# Mutating a minibinder against a MarR family regulator

The target is a MarR family winged helix-turn-helix transcriptional regulator from Paeniglutamicibacter.

Target sequence: MPTSANITPPRDLSELFRRSTHRLRRTWTAKLAPFELTPYQSRALNCLDQQRWETESSATAGLRLKDIAERMRIAPRSATEVIDQLEAKKLVTRNADPLDRRATLVSLSDEGAALAQQVRSARRTHTEEYFGRLDAQERAELARILGKLAGSSDS

Starting binder sequence: GAIARFVQAALRRLGRENPEVGRQARIALRNYAGDDQISFDDLASIVAAVPPESLDDPDDREIVRAIKAYWEDDDLAALQRAVRKFGQ

Predicted complex (target, then binder):
């Protein structure tokens, strides 16, 4: 008779979103463990890998430290520290910018590029595993909905 | 808030005793944004990576276990209990 007392309130979308994205970050961090990279090191490596992909000219293959800091949204001093750590691991090199001798360009070493490729492959696999609980229709609808929330119009 | 200050304090203590943790801690603490979940999770993940068994102080072991419970098991209540017990 009094069924209104039994109405389940709508789920809290903010809490559901927090829980799902927390799981995404946690499982990705676990996937990264074998590479012995800190989260900041991994993000910097990815940043340099993206730049290398976007340019096929050796003259623009690297990034300045300030550009790395901006892409990673961290303080410039922190970007320097992360790059120092990657250089100590022989994953990056520093060279003078041929277009501006006062600037230093950071680029992947051969070892850094190989590791970045492995990390990129692991990210692809992790994404497939994380979203594998959804069928193709659910994934398409989720992408559409998340695109609306992010303000993207990329189709 | 109190949870964020608690995790930051734990990270600073661990970083003073372990140089590798210290290098990570300095970057994460410098770049923490107060109500940003990603930067908070960066702090928590660094603490959670420390084996509790490697710590001499039993309070630090319990604090690390609570932060691991949050990070690894999404157990915010365990972290909140530790904040109430050990928080400043």
């Amino acid at each position: 008779m009094p069924t209104s007392a039994n109405i389940t309130p709508p789920r809290d979308l903010s809490e559901l979103f927090r829980r799902s994205t927390h799981r995404l970050r946690r499982t990705w961090t676990a996937k990264l463990a074998p590479f012995e990279l800190t989260p900041y090191q991994s993000r910097a490596l990815n940043c340099l890998d993206q730049q290398r992909w976007e340019t096929e000219s050796s003259a623009t293959a690297g990034l300045r430290l300030k550009d790395i800091a901006e892409r990673m949204r961290i303080a410039p001093r922190s970007a320097t520290e992360v790059i120092d750590q990657l250089e100590a691991k022989k994953l990056v090199t520093r060279n003078a910018d041929p277009l501006d001798r006062r600037a230093t360009l950071v680029s992947l070493s051969d070892e850094g590029a190989a590791l970045a490729q492995q990390v990129r492959s692991a990210r692809r696999t992790h994404t497939e595993e994380y979203f594998g609980r959804l069928d193709a229709q659910e994934r398409a609808e989720l992408a559409r909905i998340l695109g609306k929330l992010a303000g993207s119009s990329d189709s | 808030g109190a949870i964020a200050r608690f995790v930051q304090a734990a990270l600073r203590r661990l970083g003073r005793e372990n140089p590798e943790v210290g290098r990570q801690a300095r970057i994460a603490l410098r770049n923490y944004a107060g109500d940003d979940q990603i930067s908070f999770d960066d702090l928590a993940s660094i603490v959670a990576a420390v084996p509790p068994e490697s710590l001499d102080d039993p309070d630090d072991r319990e604090i690390v276990r609570a932060i691991k419970a949050y990070w690894e098991d999404d157990d915010l209540a365990a972290l909140q209990r530790a904040v109430r017990k050990f928080g400043q």

Every structure and outcome here was computed by a model, and none was measured in an assay.

## 1. Candidate I38E

After I38E, the binder was predicted to hold the target more tightly than the starting design did. In the binder's third helix, I38 had packed against the target's R25. Glutamate kept that contact and added a salt bridge to the target's R43, while the binder's D41 gained a hydrogen bond to target H22. An acidic side chain probably suited a position within reach of two arginines. This candidate became the baseline, the best design so far and the parent of the next candidate.

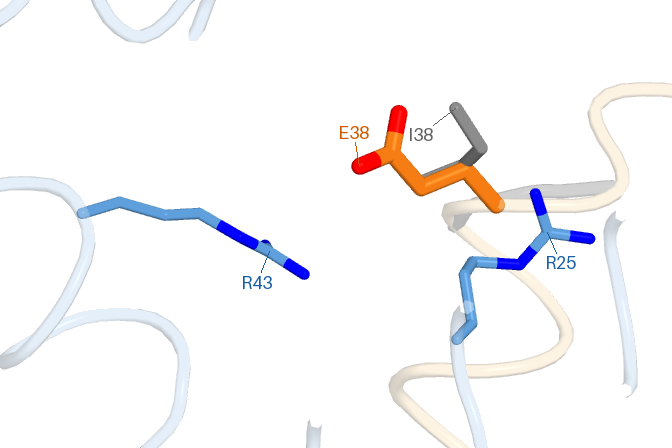
I38E beside target R25 and R43, with the old side chain in gray, the new one in orange and target residues in blue. In every panel, a dashed line is a polar contact in that particular model; a bond that most other predictions lack is treated as absent in the text.

## 2. Candidate I27R

I read I27R as a large loss for predicted binding. In the binder's second helix, I27 had packed against the target's Y40 and E81. With arginine there, the model could not place the binder reliably, so there were no new contacts to interpret. Pairing arginine with E81 might look attractive, but the site may have needed a compact nonpolar group against the tyrosine ring. The baseline kept I27.

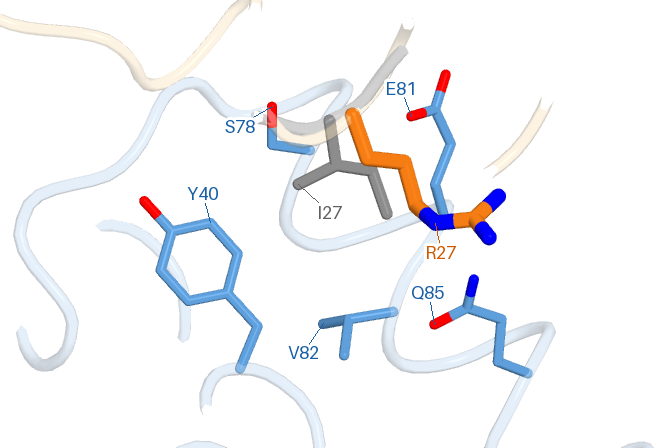
I27R with target Y40, S78, E81, V82 and Q85.

## 3. Candidate Y70H

Here Y70H lowered predicted binding. Y70, in the binder's fourth helix, had rested against the target's H22 and hydrogen-bonded to it through the backbone. Histidine only grazed H22. Two neighboring binder residues also lost packing, W71 against target R25 and D74 against target H22. The larger tyrosine ring may have helped seat this whole stretch, and it was retained.

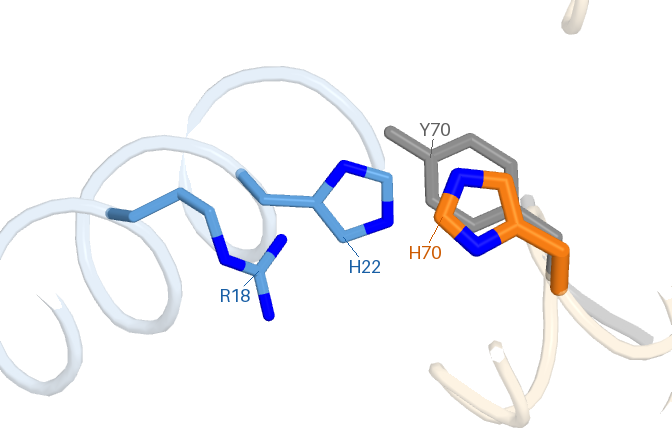
Y70H with target R18 and H22.

## 4. Candidate N31D

Placed in the baseline, N31D left predicted binding about where it was. In the second helix, the binder's N31 had packed against target I74 and formed hydrogen bonds with target S78 and the backbone of target A75. Aspartate, which has nearly the same shape and can also accept hydrogen bonds, preserved all of these. The added charge brought no evident benefit, and the baseline stayed as it was.

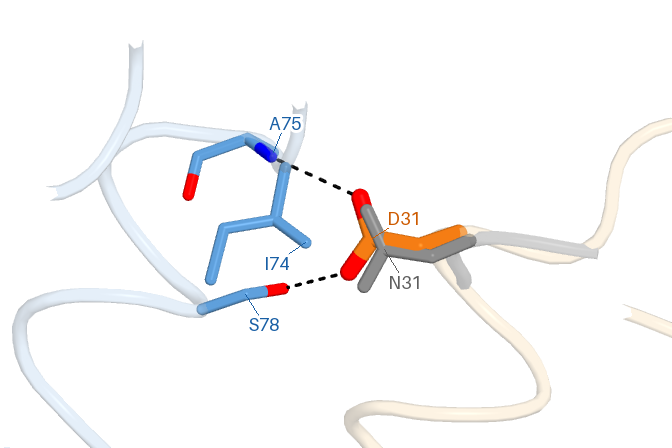
N31D with target I74, A75 and S78.

## 5. Candidate D74G

Once D74G was introduced, the binder was expected to bind far more loosely. From a binder loop just past the fourth helix, D74 had formed salt bridges with the target's R18 and R19 and packed against its H22. Glycine made no lasting contact. The loss suggested that this position needed a side chain able to reach the target, though glycine may also have made the loop more flexible. The mutation was discarded.

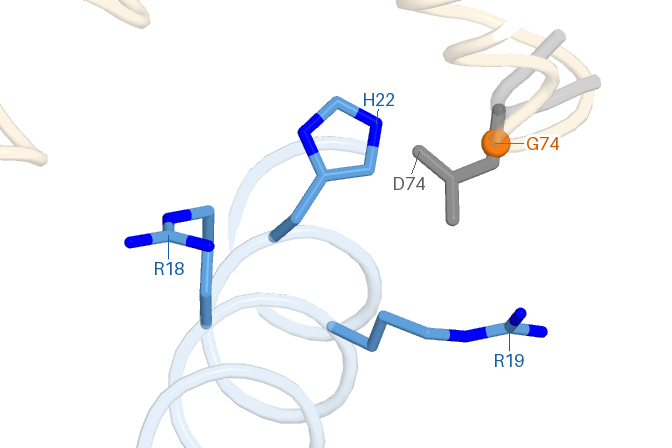
D74G with target R18, R19 and H22.

## 6. Candidate W71S

For W71S, the computed verdict was strongly destabilizing for binding. The binder's W71, in the fourth helix, had spread across target H22, R25, R26 and T29, with a backbone hydrogen bond to H22. Serine kept only a faint touch on target R26. The binder's E38 also lost its packing on target R25, and Y70 lost its backbone hydrogen bond to target H22.

Tryptophan offers a broad, flat face for arginine side chains to lie against. Removing it probably loosened the surrounding contacts along with its own, and W71 stayed.

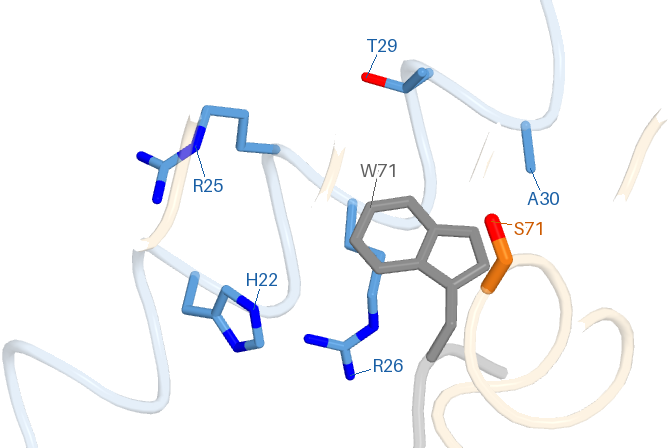
W71S with target H22, R25, R26, T29 and A30.

## 7. Candidate L43M

After L43M, the modelled binder held on about as tightly as the baseline did. Neither leucine nor methionine at this third-helix position made a persistent contact with the target. Elsewhere, the binder's I27 picked up packing against target S78, to no clear effect. A conservative swap away from the interface appeared to be tolerated, but it was not carried forward.

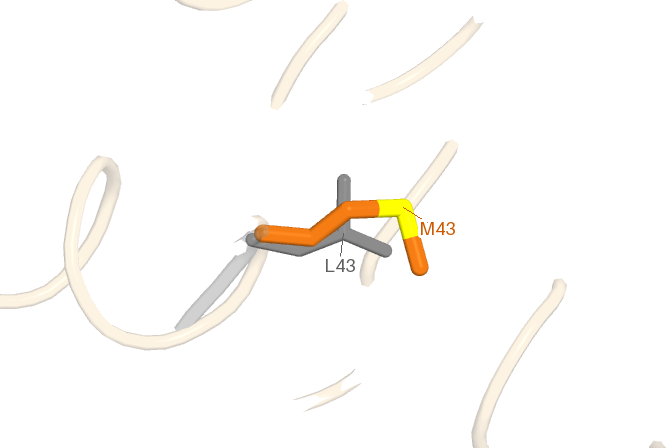
L43M, with no target residue near enough to be drawn.

## 8. Candidate D41L

The way I see it, D41L was a gain for predicted binding. In the third helix, the binder's D41 had made a hydrogen bond to target H22 and a salt bridge to target R25. Leucine packed against both instead.

The surroundings rearranged too. The binder's D42 gained a salt bridge to target R25, Q37 gained a hydrogen bond to the backbone of target R18, and I27 packed on target S78. Meanwhile, the binder's E38 lost its packing on target R25 and its bridge to target R43, and W71 stopped packing on target H22.

Histidine rings and arginine stems offer real packing surface. Leucine plausibly covered that surface while a neighboring acid took over the charge pairing. This candidate became the baseline.

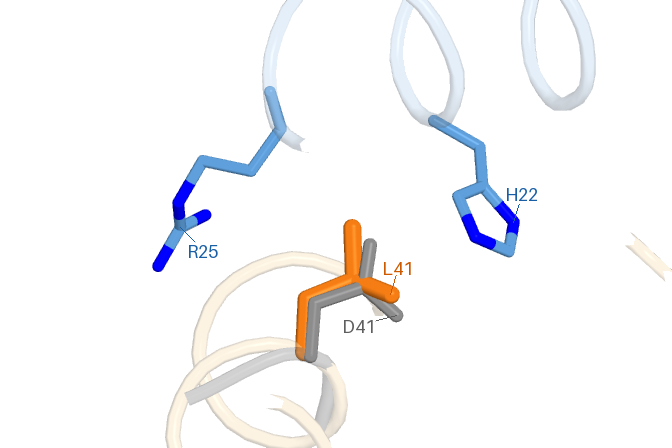
D41L with target H22 and R25.

## 9. Candidate R23N, Q24Y, L41Q and E72D

Here R23N, Q24Y, L41Q and E72D together lowered predicted binding sharply. Some second-helix contacts looked richer: the binder's N23 hydrogen-bonded to target Q85, which arginine had only brushed, and Y24 extended the packing on target T38 to P39 and Y40. However, the binder's Q41 exchanged leucine's packing on target H22 for a hydrogen bond, while still lying against target R25. In the fourth helix, the shorter D72 lost the backbone hydrogen bond that E72 had made to target R26.

Weaker packing at binder position 41 would fit the previous candidate, but no single mutation could be blamed. None was kept.

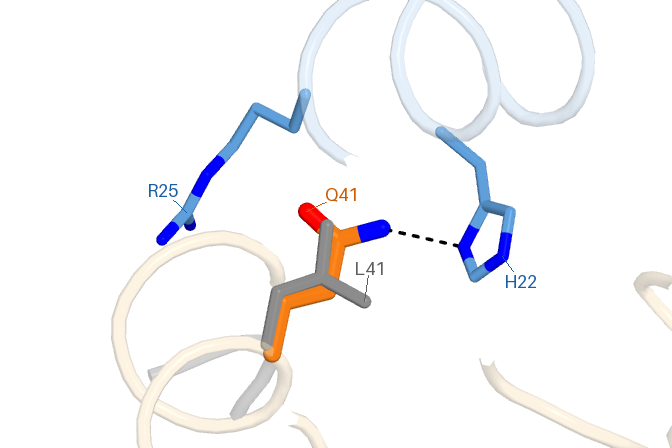
L41Q with target H22 and R25.

## 10. Candidate I3E, R23K, A44L and D74Y

Placed together in the baseline, I3E, R23K, A44L and D74Y shifted predicted binding favorably. Binder position 3, in the first helix, stayed clear of the target. K23 skimmed target Q85 as arginine had, and L44, in the third helix, just reached target H22.

The largest change in contacts came in the binder's loop. D74 had bridged to target R18 and R19 and engaged H22, but it also sat near the like-charged target E15. Tyrosine gave up the bridges, hydrogen-bonded to E15 and packed against E15, R19 and H22. The binder's Q37 also gained packing on target T21.

Replacing charge repulsion with aromatic packing was a plausible explanation, although D74Y was never tested alone. All four mutations entered the baseline.

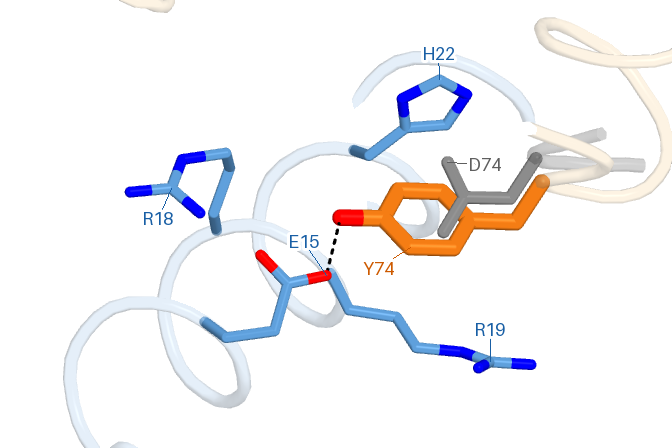
D74Y with target E15, R18, R19 and H22.

## 11. Candidate L41K

With L41K in place, the binder was predicted to bind much more loosely. The binder's L41 had by now been nestled against target T21, H22 and R25, whereas the lysine candidate yielded no trustworthy bound arrangement. A positive charge beside target R25 was probably unwelcome at a site that had accepted aspartate and preferred leucine. The baseline kept L41.

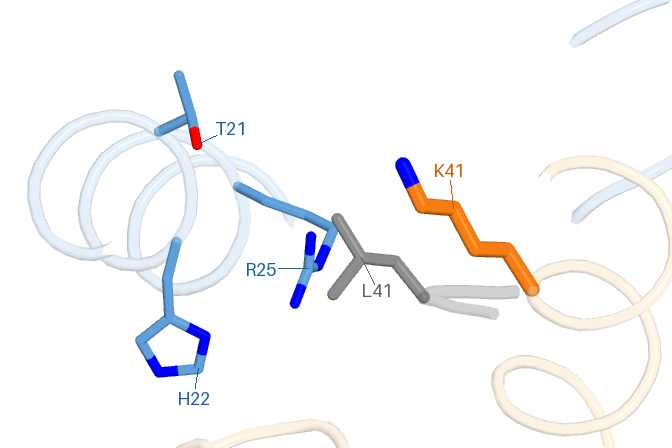
L41K with target T21, H22 and R25.

## 12. Candidate Q37G

The computed verdict on Q37G was neutral for binding. In the third helix, the binder's Q37 had packed against target R18 and T21 and hydrogen-bonded to the R18 backbone. Glycine lost all of this, and the neighboring E38 lost a backbone hydrogen bond to target R25. The contacts did not explain why so little changed, a reminder that a visible interaction need not contribute much. Q37 was retained.

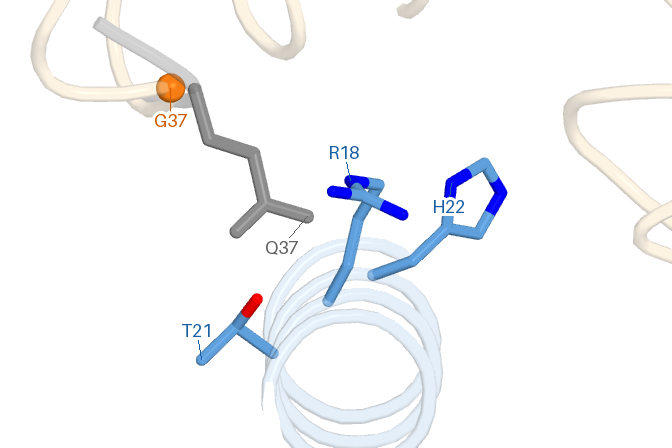
Q37G with target R18, T21 and H22.

## 13. Candidate I27V, N31L, E38N and E72L

After I27V, N31L, E38N and E72L, the binder was expected to hold on far more loosely than the baseline did. The binder's V27 still packed on target Y40 but traded S78 for E81 and V82. L31 packed on target Y40, I74 and S78, yet could not make asparagine's hydrogen bonds to target A75 and S78. N38 hydrogen-bonded to target R25 where glutamate had formed a salt bridge. L72 kept the backbone hydrogen bond to target R26 and added packing.

The extra packing may not have made up for the lost polar interactions, though the four effects could not be separated. The baseline was unchanged.

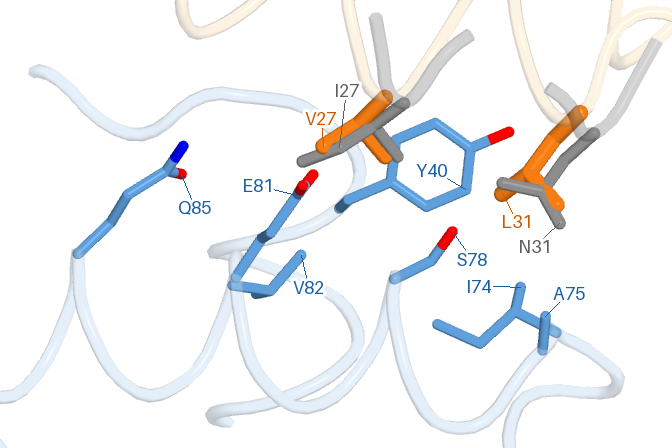
I27V and N31L with target Y40, I74, A75, S78, E81, V82 and Q85.

## 14. Candidate I27M, Q37R, E38D and E72L

Taken together, I27M, Q37R, E38D and E72L were a heavy loss for predicted binding. In the baseline, these binder positions had contacted target Y40 and S78, R18 and T21, R25, and R26, respectively. The model found no dependable placement for the candidate. An arginine facing target R18, or a shorter acid reaching for target R25, might have contributed, but the cause remained unresolved. The set was dropped.

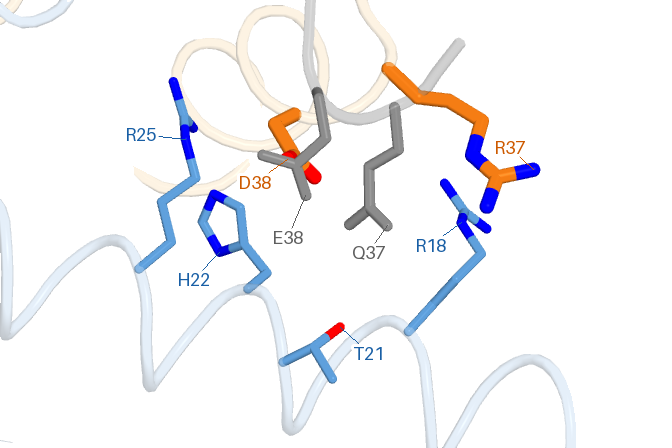
Q37R and E38D with target R18, T21, H22 and R25.

## 15. Candidate K23R, E38I, L41D and Y74D

Here K23R, E38I, L41D and Y74D, all returns to starting residues, greatly lowered predicted binding. The binder's R23 lost the light touch on target Q85, and I38 packed on target R25 without a salt bridge. D41 bridged to target R25 but gave up leucine's packing on target T21 and H22. D74 recovered its bridges to target R18 and R19, along with its closeness to the like-charged E15. The binder's A28 also lost contact with target Y40, and Q37 with target R18.

The result agreed with the earlier gains without ranking their causes, and the baseline stood.

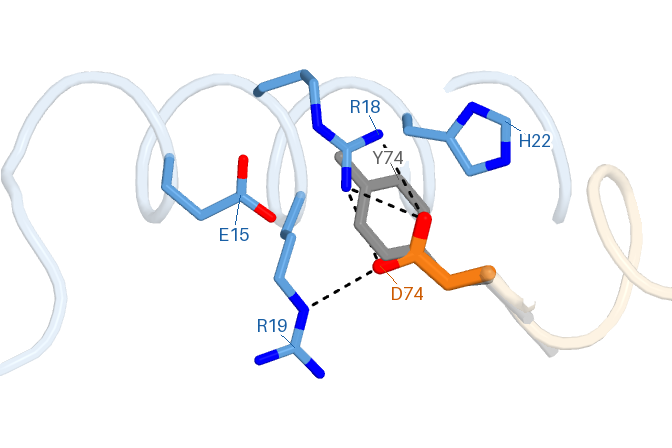
Y74D with target E15, R18, R19 and H22.

## The resulting design

The best design was candidate 10, carrying I3E, R23K, I38E, D41L, A44L and D74Y. Its predicted binding was far better than that of the starting design, and its interface was modelled with confidence.

Final binder sequence: GAEARFVQAALRRLGRENPEVGKQARIALRNYAGDDQESFLDLLSIVAAVPPESLDDPDDREIVRAIKAYWEDYDLAALQRAVRKFGQ

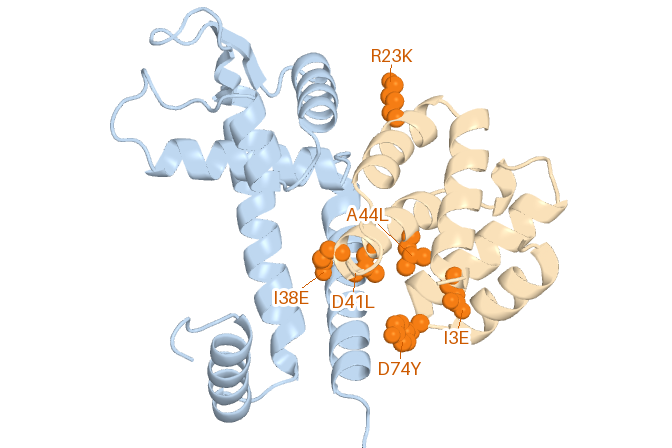
The whole final complex, with the target in pale blue, the binder in pale orange and side chains that differ from the start as orange spheres.

## What the predictions favored for this target

Along the target helix running from E15 to T29, the predictions favored broad packing with acids alongside. That meant tryptophan at binder position 71, tyrosine at 70 and leucine at 41, gathered around target H22 and R25. Glutamate was preferred to isoleucine at binder position 38, and the binder's D42, never mutated, paired with target R25 and R43. Binder position 74 needed a side chain that reached the target, with tyrosine favored as part of a combined change.

At the patch around target Y40, S78 and E81, the best design kept a nonpolar isoleucine at binder position 27 and a small hydrogen-bonding residue at 31, where asparagine and aspartate did about equally well. The binder's R26 and R30 formed salt bridges with target E81, though their importance went untested. Binder positions 37 and 43 each tolerated the one substitution tried alone.

The predictions argued against positive charges at binder positions 27 and 41, smaller side chains at 70 and 71, and glycine at 74.